User: The target is the nucleoid-associated protein SAMN05444359_10366 from Bacteroidota, possibly just one domain of it, and the binder is a nanobody.

Target: MFGDMMNQMQEMQEQMQKQLAEQSFSAEAGGGAVTVTCNGARSITNVKIDPEQIDLTDAEGLEDLIVVATNRALEAAAAYEAEQAGSMMNNMLPGGLGGLFGG

Starting design: EVQLVESGGGLVQAGGSLRLSCAASGFTVSSYYMDWYRQAPGKQRVVVASINPSGDKIYSNSVKGRFTISRDNAKNTVYLQMNSLKPEDTAVYYCAATGGRGGPLDLDYWGQGTQVTVSS

Computed backbone of the complex, before any changes:
């Protein structure tokens, strides 16, 4: 009985991760000097640095831009995941998330 | 029309403090990533601090513990409180906004900048 629920939850999680991995999110920092791309499962898939917009001898400045762009890309993916999870919960529950949490 | 107007820059002695303001119009600051960037003479423009719509903040390592980003949603304004200023903080400081549907990449908006000069 609990094993069947665990299997169903694992299958739903795997399907959701596959759907999330099909989505792509990019974010920039420094007016385009750094662009980071990730998928919806929050895996970084690319980092692009525009050598015309960046002083490569200033490693700390570059690192700061990468941190900002990376966090933004991951936040976009996380927001998408939350939206997809919320839609899934609404489809499974009477009244959606508001009904579940007393709304 | 989207507009970002920085103010509060000036000349200050090392160890002093300044508070920069970024007044926004044409959009709501709490819906966007709001950033402070700076550009020192002969250097690239680099990020100093960022605040996301949820209020989470990120700082460059060079300013952690000295600078604080905040926003006042009622005034539609973002601030940078700069304490323990060093000559290395001398730069033009820019306010920037990023946001839009499907992630933060749709459009970037920049202010004109405000000069901060820290004398030794």
């Amino acid at each position: 009985m609990f094993g069947d629920m665990m299997n169903q939850m694992q299958e739903m999680q795997e399907q959701m991760q596959k759907q999330l991995a099909e989505q792509s999110f990019s974010a920039e920092a420094g007016g385009g000097a750094v662009t980071v791309t990730c998928n919806g499962a929050r895996s970084i898939t690319n980092v692009k640095i525009d050598p015309e917009q960046i002083d490569l001898t200033d490693a700390e400045g570059l690192e700061d831009l990468i941190v900002v762009a990376t966090n933004r890309a991951l936040e976009a993916a996380a927001a998408y995941e939350a939206e997809q999870a919320g839609s899934m919960m609404n489809n499974m529950l009477p009244g959606g998330l508001g009904g579940l949490f007393g709304g | 029309e989207v507009q970002l107007v920085e103010s509060g820059g000036g000349l200050v002695q090392a160890g002093g403090s300044l508070r920069l303001s970024c007044a926004a119009s044409g959009f709501t600051v709490s819906s966007y990533y709001m950033d402070w960037y700076r550009q020192a003479p002969g250097k690239q423009r680099v990020v100093v601090a960022s605040i996301n719509p949820s209020g989470d903040k990120i700082y460059s390592n060079s300013v952690k513990g000295r600078f604080t980003i905040s926003r006042d949603n009622a005034k539609n304004t973002v601030y940078l409180q700069m304490n323990s200023l060093k000559p290395e903080d001398t730069a033009v400081y820019y306010c920037a906004a990023t946001g839009g549907r499907g992630g933060p990449l749709d459009l970037d908006y920049w202010g004109q900048g405000t000069q901060v000069t820290v004398s030794s």

How does the nanobody sit?

Model: All structures and binding outcomes here are computed, not measured. Numbering is sequential along each chain rather than by an antibody scheme.

The binder's Tyr33 and Asp35 in CDR1, with Ser50 and Asn52 in CDR2, gather around the target's helical Arg72 and Glu75. Framework Val47 and CDR2 Ile58 cover a nearby patch that includes target Leu65, Val67 and Val68. Framework Tyr37 and Trp110 meet the target's loop at Gly30 and Gly31, while CDR3 reaches a target strand at Ala27. This design is the first template, the running best on which each mutant is built and against which it is judged.

User: What does mutating the binder's tyrosine 33 to threonine do?

Model: Tyr33 lies against target Arg72 and Glu75 and hydrogen-bonds to the latter. Predicted affinity falls sharply. The model cannot place the mutant reliably, perhaps because threonine has neither the ring's reach nor a charge to attract the arginine.

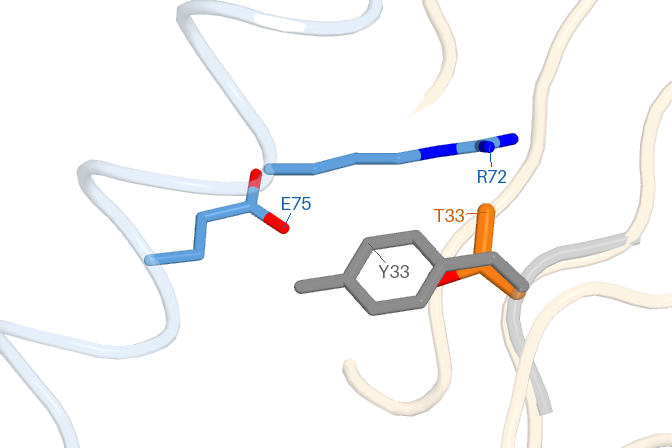
Tyrosine 33 to threonine on the template's pose, with the old side chain gray, the new one orange and target Arg72 and Glu75 blue. Each close-up shows one of several predicted models, with close polar atoms joined by dashes; some don't hold up in repeat predictions, and the text doesn't count them.

User: And serine 54 to asparagine with proline 104 to phenylalanine?

Model: Ser54 in CDR2 has no lasting contact, and Pro104 in CDR3 only grazes target Ser26. Predicted affinity is about unchanged. Neither new side chain settles on the target, which probably explains it. Elsewhere, binder Thr98 gains a hydrogen bond to target Arg72, and binder Asp108 is no longer near the like charge of target Glu28. Neither mutation is kept.

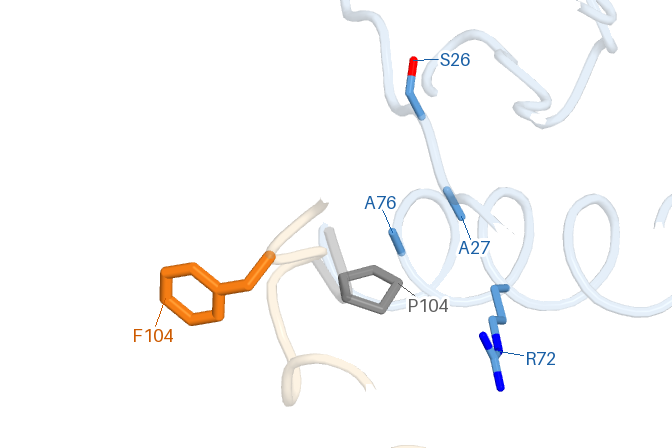
Proline 104 to phenylalanine, with target Ser26, Ala27, Arg72 and Ala76.

User: What about tyrosine 33 to glutamine?

Model: This again replaces the ring touching target Arg72 and Glu75. The mutant is far less likely to bind, by the model, and has no dependable pose. A flexible, neutral amide apparently cannot stand in for the ring.

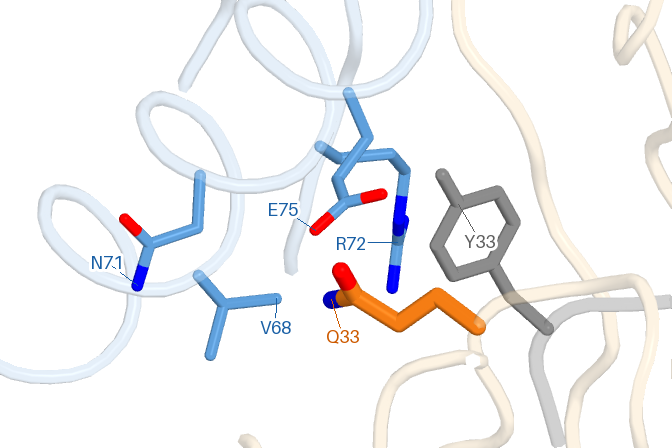
Tyrosine 33 to glutamine, with target Val68, Asn71, Arg72 and Glu75.

User: Isoleucine 58 to aspartate, together with leucine 105 to threonine?

Model: Ile58 rests on target Val67 and Asn71, and Leu105 in CDR3 on target Ala27. The pair underperforms badly in silico, leaving the binding mode uncertain. Both mutations make a hydrophobic contact residue polar, so either could be responsible.

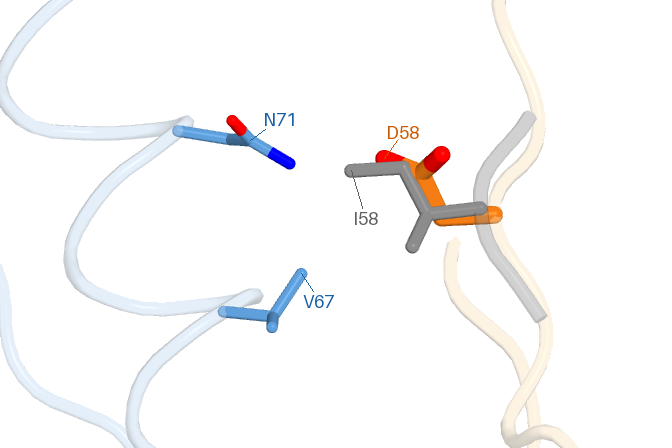
Isoleucine 58 to aspartate, with target Val67 and Asn71.

User: How does proline 104 to leucine fare?

Model: The proline just brushes target Ser26. The mutant performs about level with the template in silico and is not kept. Leucine finds no stable partner, and binder Thr98 and Asp108 change contacts as they do in the Phe104 mutant. This position seems to contribute little.

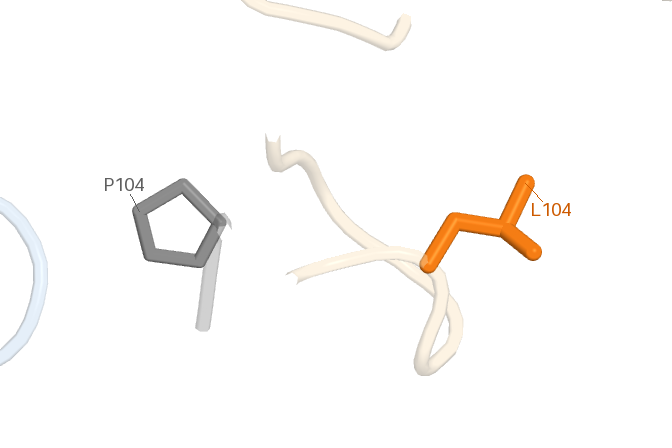
Proline 104 to leucine, with the template laid onto the mutant's pose and no target residue near enough to draw.

User: And isoleucine 58 to phenylalanine?

Model: Ile58 touches Val67 and Asn71 on the target's helix. Predicted affinity rises, and this mutant becomes the template. Phe58 spreads across target Asp64, Val67 and Val68, while binder Ser60 stops leaning on that aspartate. The broad ring probably covers the two hydrophobic valines more fully.

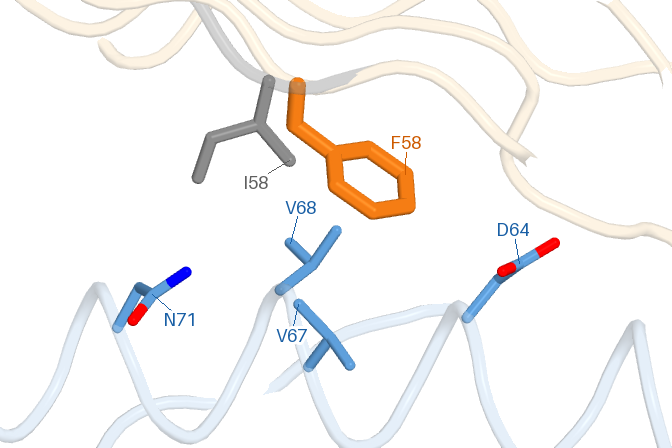
Isoleucine 58 to phenylalanine, with target Asp64, Val67, Val68 and Asn71.

User: What does tyrosine 33 to aspartate do on this template?

Model: Here Tyr33 lies along target Arg72 and hydrogen-bonds to Glu75. The mutant underperforms in silico, so tyrosine stays. Asp33 touches Arg72 and forms a salt bridge with it, and binder Thr98 also engages that arginine. However, the new carboxylate sits near target Glu75, and in this setting repulsion and the lost hydrogen bond may outweigh the gains.

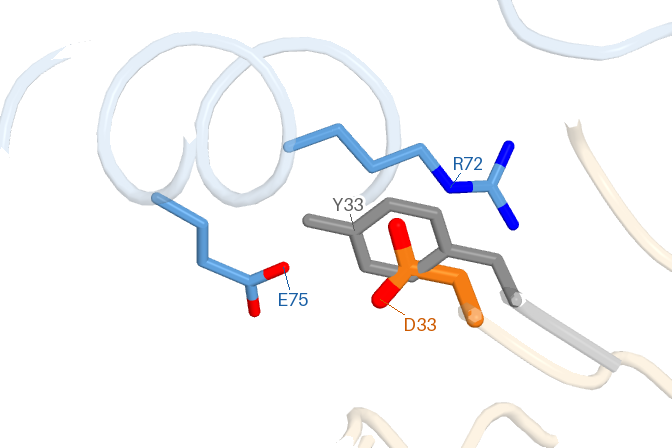
Tyrosine 33 to aspartate, with target Arg72 and Glu75.

User: Glycine 103 to methionine?

Model: Gly103 in CDR3 has no persistent contact with the target. Predicted affinity holds roughly steady, and the template stands. Methionine makes no lasting contact either, so its bulk presumably goes unused.

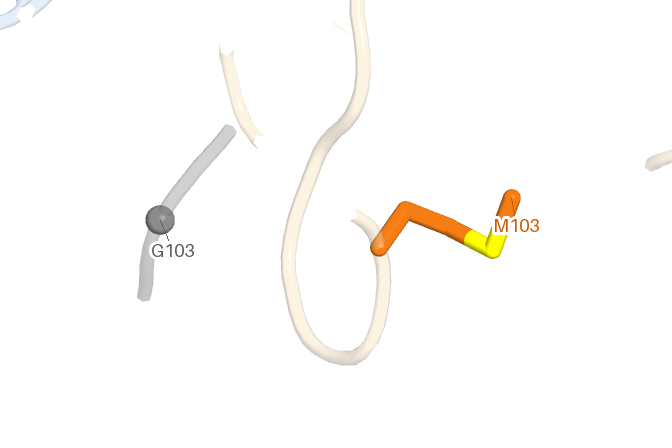
Glycine 103 to methionine, with the template laid onto the mutant's pose and no target residue within drawing range.

User: What about threonine 98 to alanine plus glycine 100 to valine?

Model: Both are in CDR3, where Thr98 skims target Arg72 and Gly100 has no regular partner. By the model, this mutant is more likely to bind, and it becomes the template.

Ala98 still only skims the arginine, but Val100 nestles against target Phe25, Arg72 and Ala76. Binder Arg101 now meets target Ser26 and forms a backbone-to-backbone hydrogen bond with it. In the framework, Trp110 picks up target Gly30 and Tyr37 loses target Leu65. Valine plausibly anchors the loop between strand and helix, though neither mutation is tested alone.

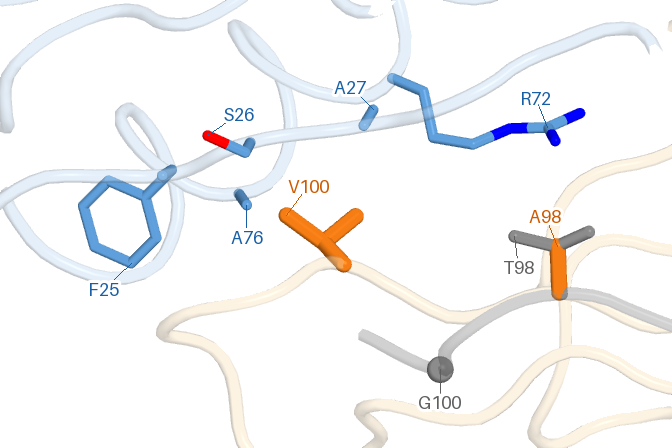
Threonine 98 to alanine and glycine 100 to valine, overlaid on the mutant's pose, with target Phe25, Ser26, Ala27, Arg72 and Ala76.

User: And asparagine 52 to phenylalanine?

Model: Asn52 hydrogen-bonds to target Glu75. Predicted affinity falls steeply. The ring contacts target Asn71 and Glu75, and that glutamate also gains packing from binder Tyr33 and a hydrogen bond from binder Ser54. These contacts do not readily explain so large a loss, although crowding a carboxylate with a nonpolar ring may be costly.

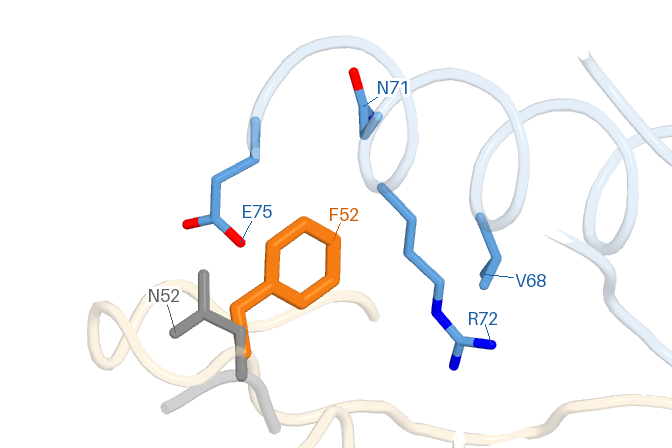
Asparagine 52 to phenylalanine, with target Val68, Asn71, Arg72 and Glu75.

User: What does tyrosine 33 to aspartate do on the current template?

Model: Tyr33 still rests on target Arg72 and hydrogen-bonds to Glu75. This time the mutant outperforms in silico and becomes the template. Asp33 has the same salt bridge to Arg72 and the same proximity to Glu75 as before. Binder Ala98 and Asn52 now press against those two target residues respectively, and framework Gln44 hydrogen-bonds to the backbone of target Glu52.

Only Ala98 and Val100 distinguish this background from the earlier one, so they may arrange the arginine's surroundings in a way that makes the salt bridge worthwhile.

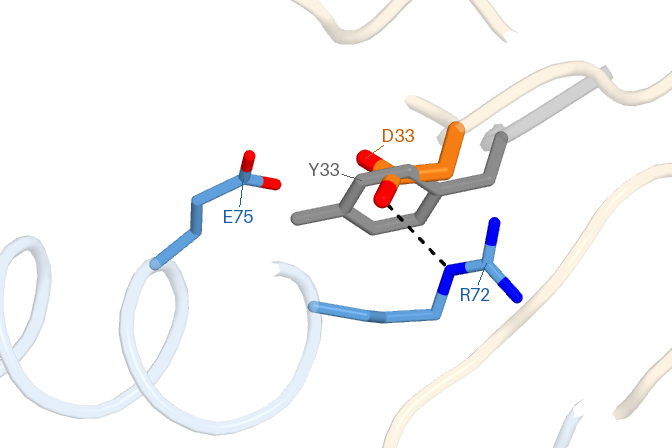
Tyrosine 33 to aspartate, shown beside target Arg72 and Glu75.

User: How about aspartate 33 to tyrosine with phenylalanine 58 to tyrosine?

Model: Asp33 pairs with target Arg72, and Phe58 covers target Asp64, Val67 and Val68. The model rates this mutant less likely to bind. Tyr58 keeps the ring's contacts and adds a hydrogen bond to Asp64. Tyr33 recovers its bond to target Glu75, but the salt bridge goes, as do the contacts just gained by binder Gln44, Asn52 and Ala98. The reversal at 33 could account for the decline, so the effect of Tyr58 is unresolved.

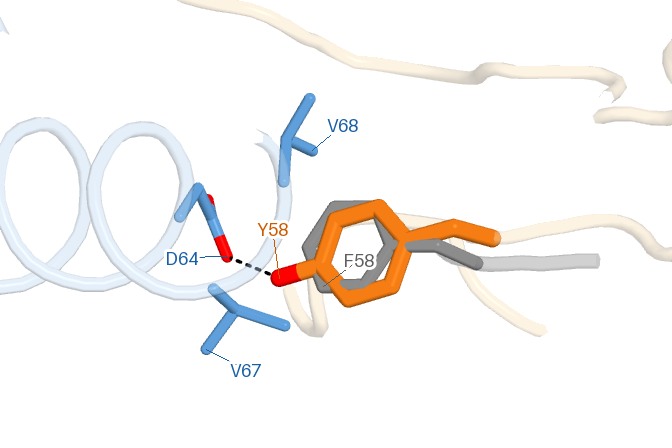
Phenylalanine 58 to tyrosine, with target Asp64, Val67 and Val68.

User: Phenylalanine 58 to aspartate?

Model: The ring sits over target Asp64, Val67 and Val68. There is a large fall in predicted affinity, and no trustworthy complex emerges. Aspartate would likely leave the valines uncovered while repelling Asp64.

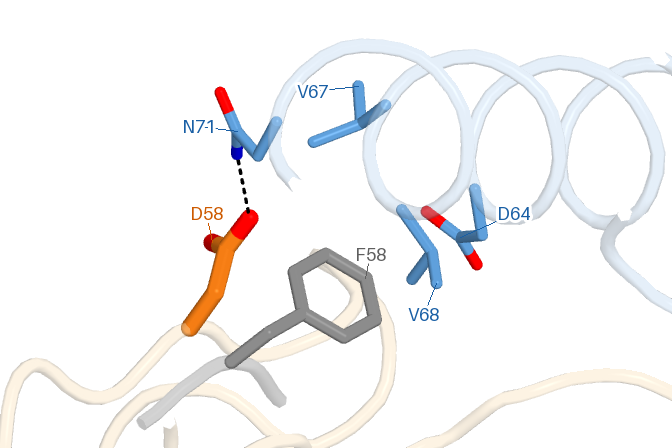
Phenylalanine 58 to aspartate, with target Asp64, Val67, Val68 and Asn71.

User: And aspartate 33 to leucine with alanine 98 to tyrosine?

Model: Both template residues touch target Arg72, with Asp33 supplying a salt bridge. In silico the mutant underperforms by a wide margin and cannot be placed with confidence. Leucine removes the charge pairing and tyrosine may crowd the arginine, but their effects cannot be separated.

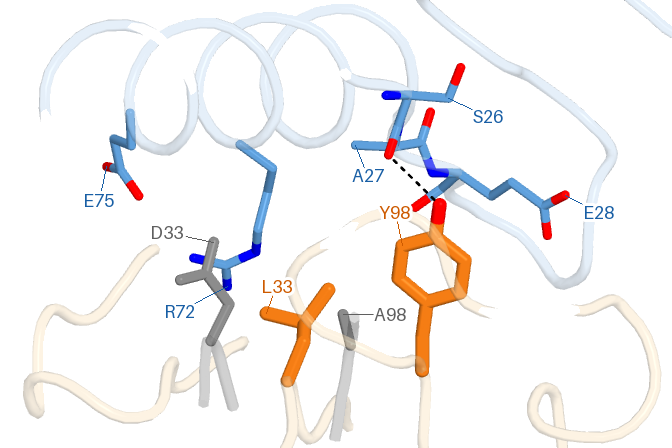
Aspartate 33 to leucine and alanine 98 to tyrosine, with target Ser26, Ala27, Glu28, Arg72 and Glu75.

User: What about valine 100 to isoleucine?

Model: Val100 fits among target Phe25, Ala27, Arg72 and Ala76. Predicted affinity falls. Ile100 holds no consistent contact, and the backbone bond between binder Arg101 and target Ser26 disappears. The site may be too snug for even one more carbon.

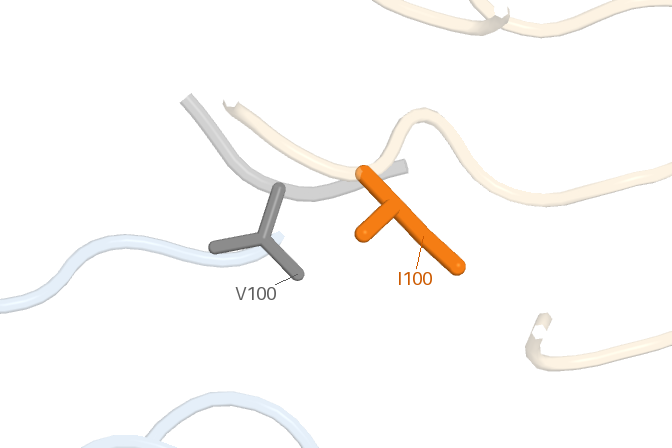
Valine 100 to isoleucine, with the template laid onto the mutant's pose and no target residues drawn.

User: Phenylalanine 58 to lysine?

Model: Phe58 spans target Asp64, Val67 and Val68. The mutant is much less likely to bind, by the model, and its position on the target is uncertain. Lysine could in principle pair with Asp64, but both charges fare poorly here, suggesting that covering the valines matters more.

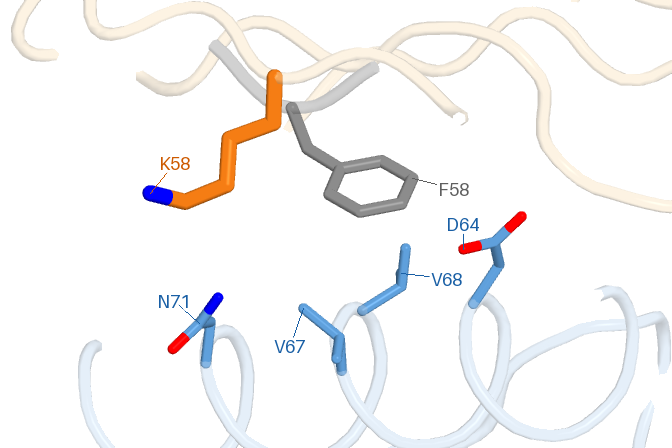
Phenylalanine 58 to lysine, with target Asp64, Val67, Val68 and Asn71.

User: Which design comes out best overall?

Model: It is the template carrying tyrosine 33 to aspartate, isoleucine 58 to phenylalanine, threonine 98 to alanine and glycine 100 to valine. It far outperforms the starting design in silico, and its interface is predicted with confidence.

Final design: EVQLVESGGGLVQAGGSLRLSCAASGFTVSSYDMDWYRQAPGKQRVVVASINPSGDKFYSNSVKGRFTISRDNAKNTVYLQMNSLKPEDTAVYYCAAAGVRGGPLDLDYWGQGTQVTVSS

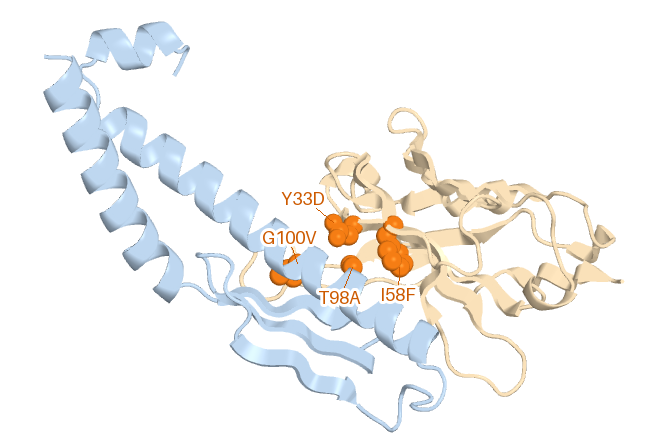
The whole final complex, with the target pale blue, the binder pale orange and side chains that differ from the start as orange spheres.

User: What does this target want from a binder?

Model: The predictions favor hydrophobic contacts on either side of a polar center. Binder position 58 suits phenylalanine over target Val67 and Val68. Position 100 suits a compact valine beside target Phe25 and Ala76, with the neighboring backbone bonded to the target's strand.

Between them, target Arg72 is best served by binder Asp33 alongside Asp35, provided Ala98 and Val100 are present. Without that pair, tyrosine is preferred at 33. Target Glu75 favors the small, hydrogen-bonding Asn52 over a ring. Binder Asp35 and the framework contacts, including Tyr37, Val47 and Trp110, are never varied, so their preferences remain open.

The predictions argue against a charge at binder position 58, threonine or glutamine at 33, phenylalanine at 52, isoleucine at 100, and Leu33 combined with Tyr98. Larger hydrophobic side chains at 103 or 104 bring no predicted benefit.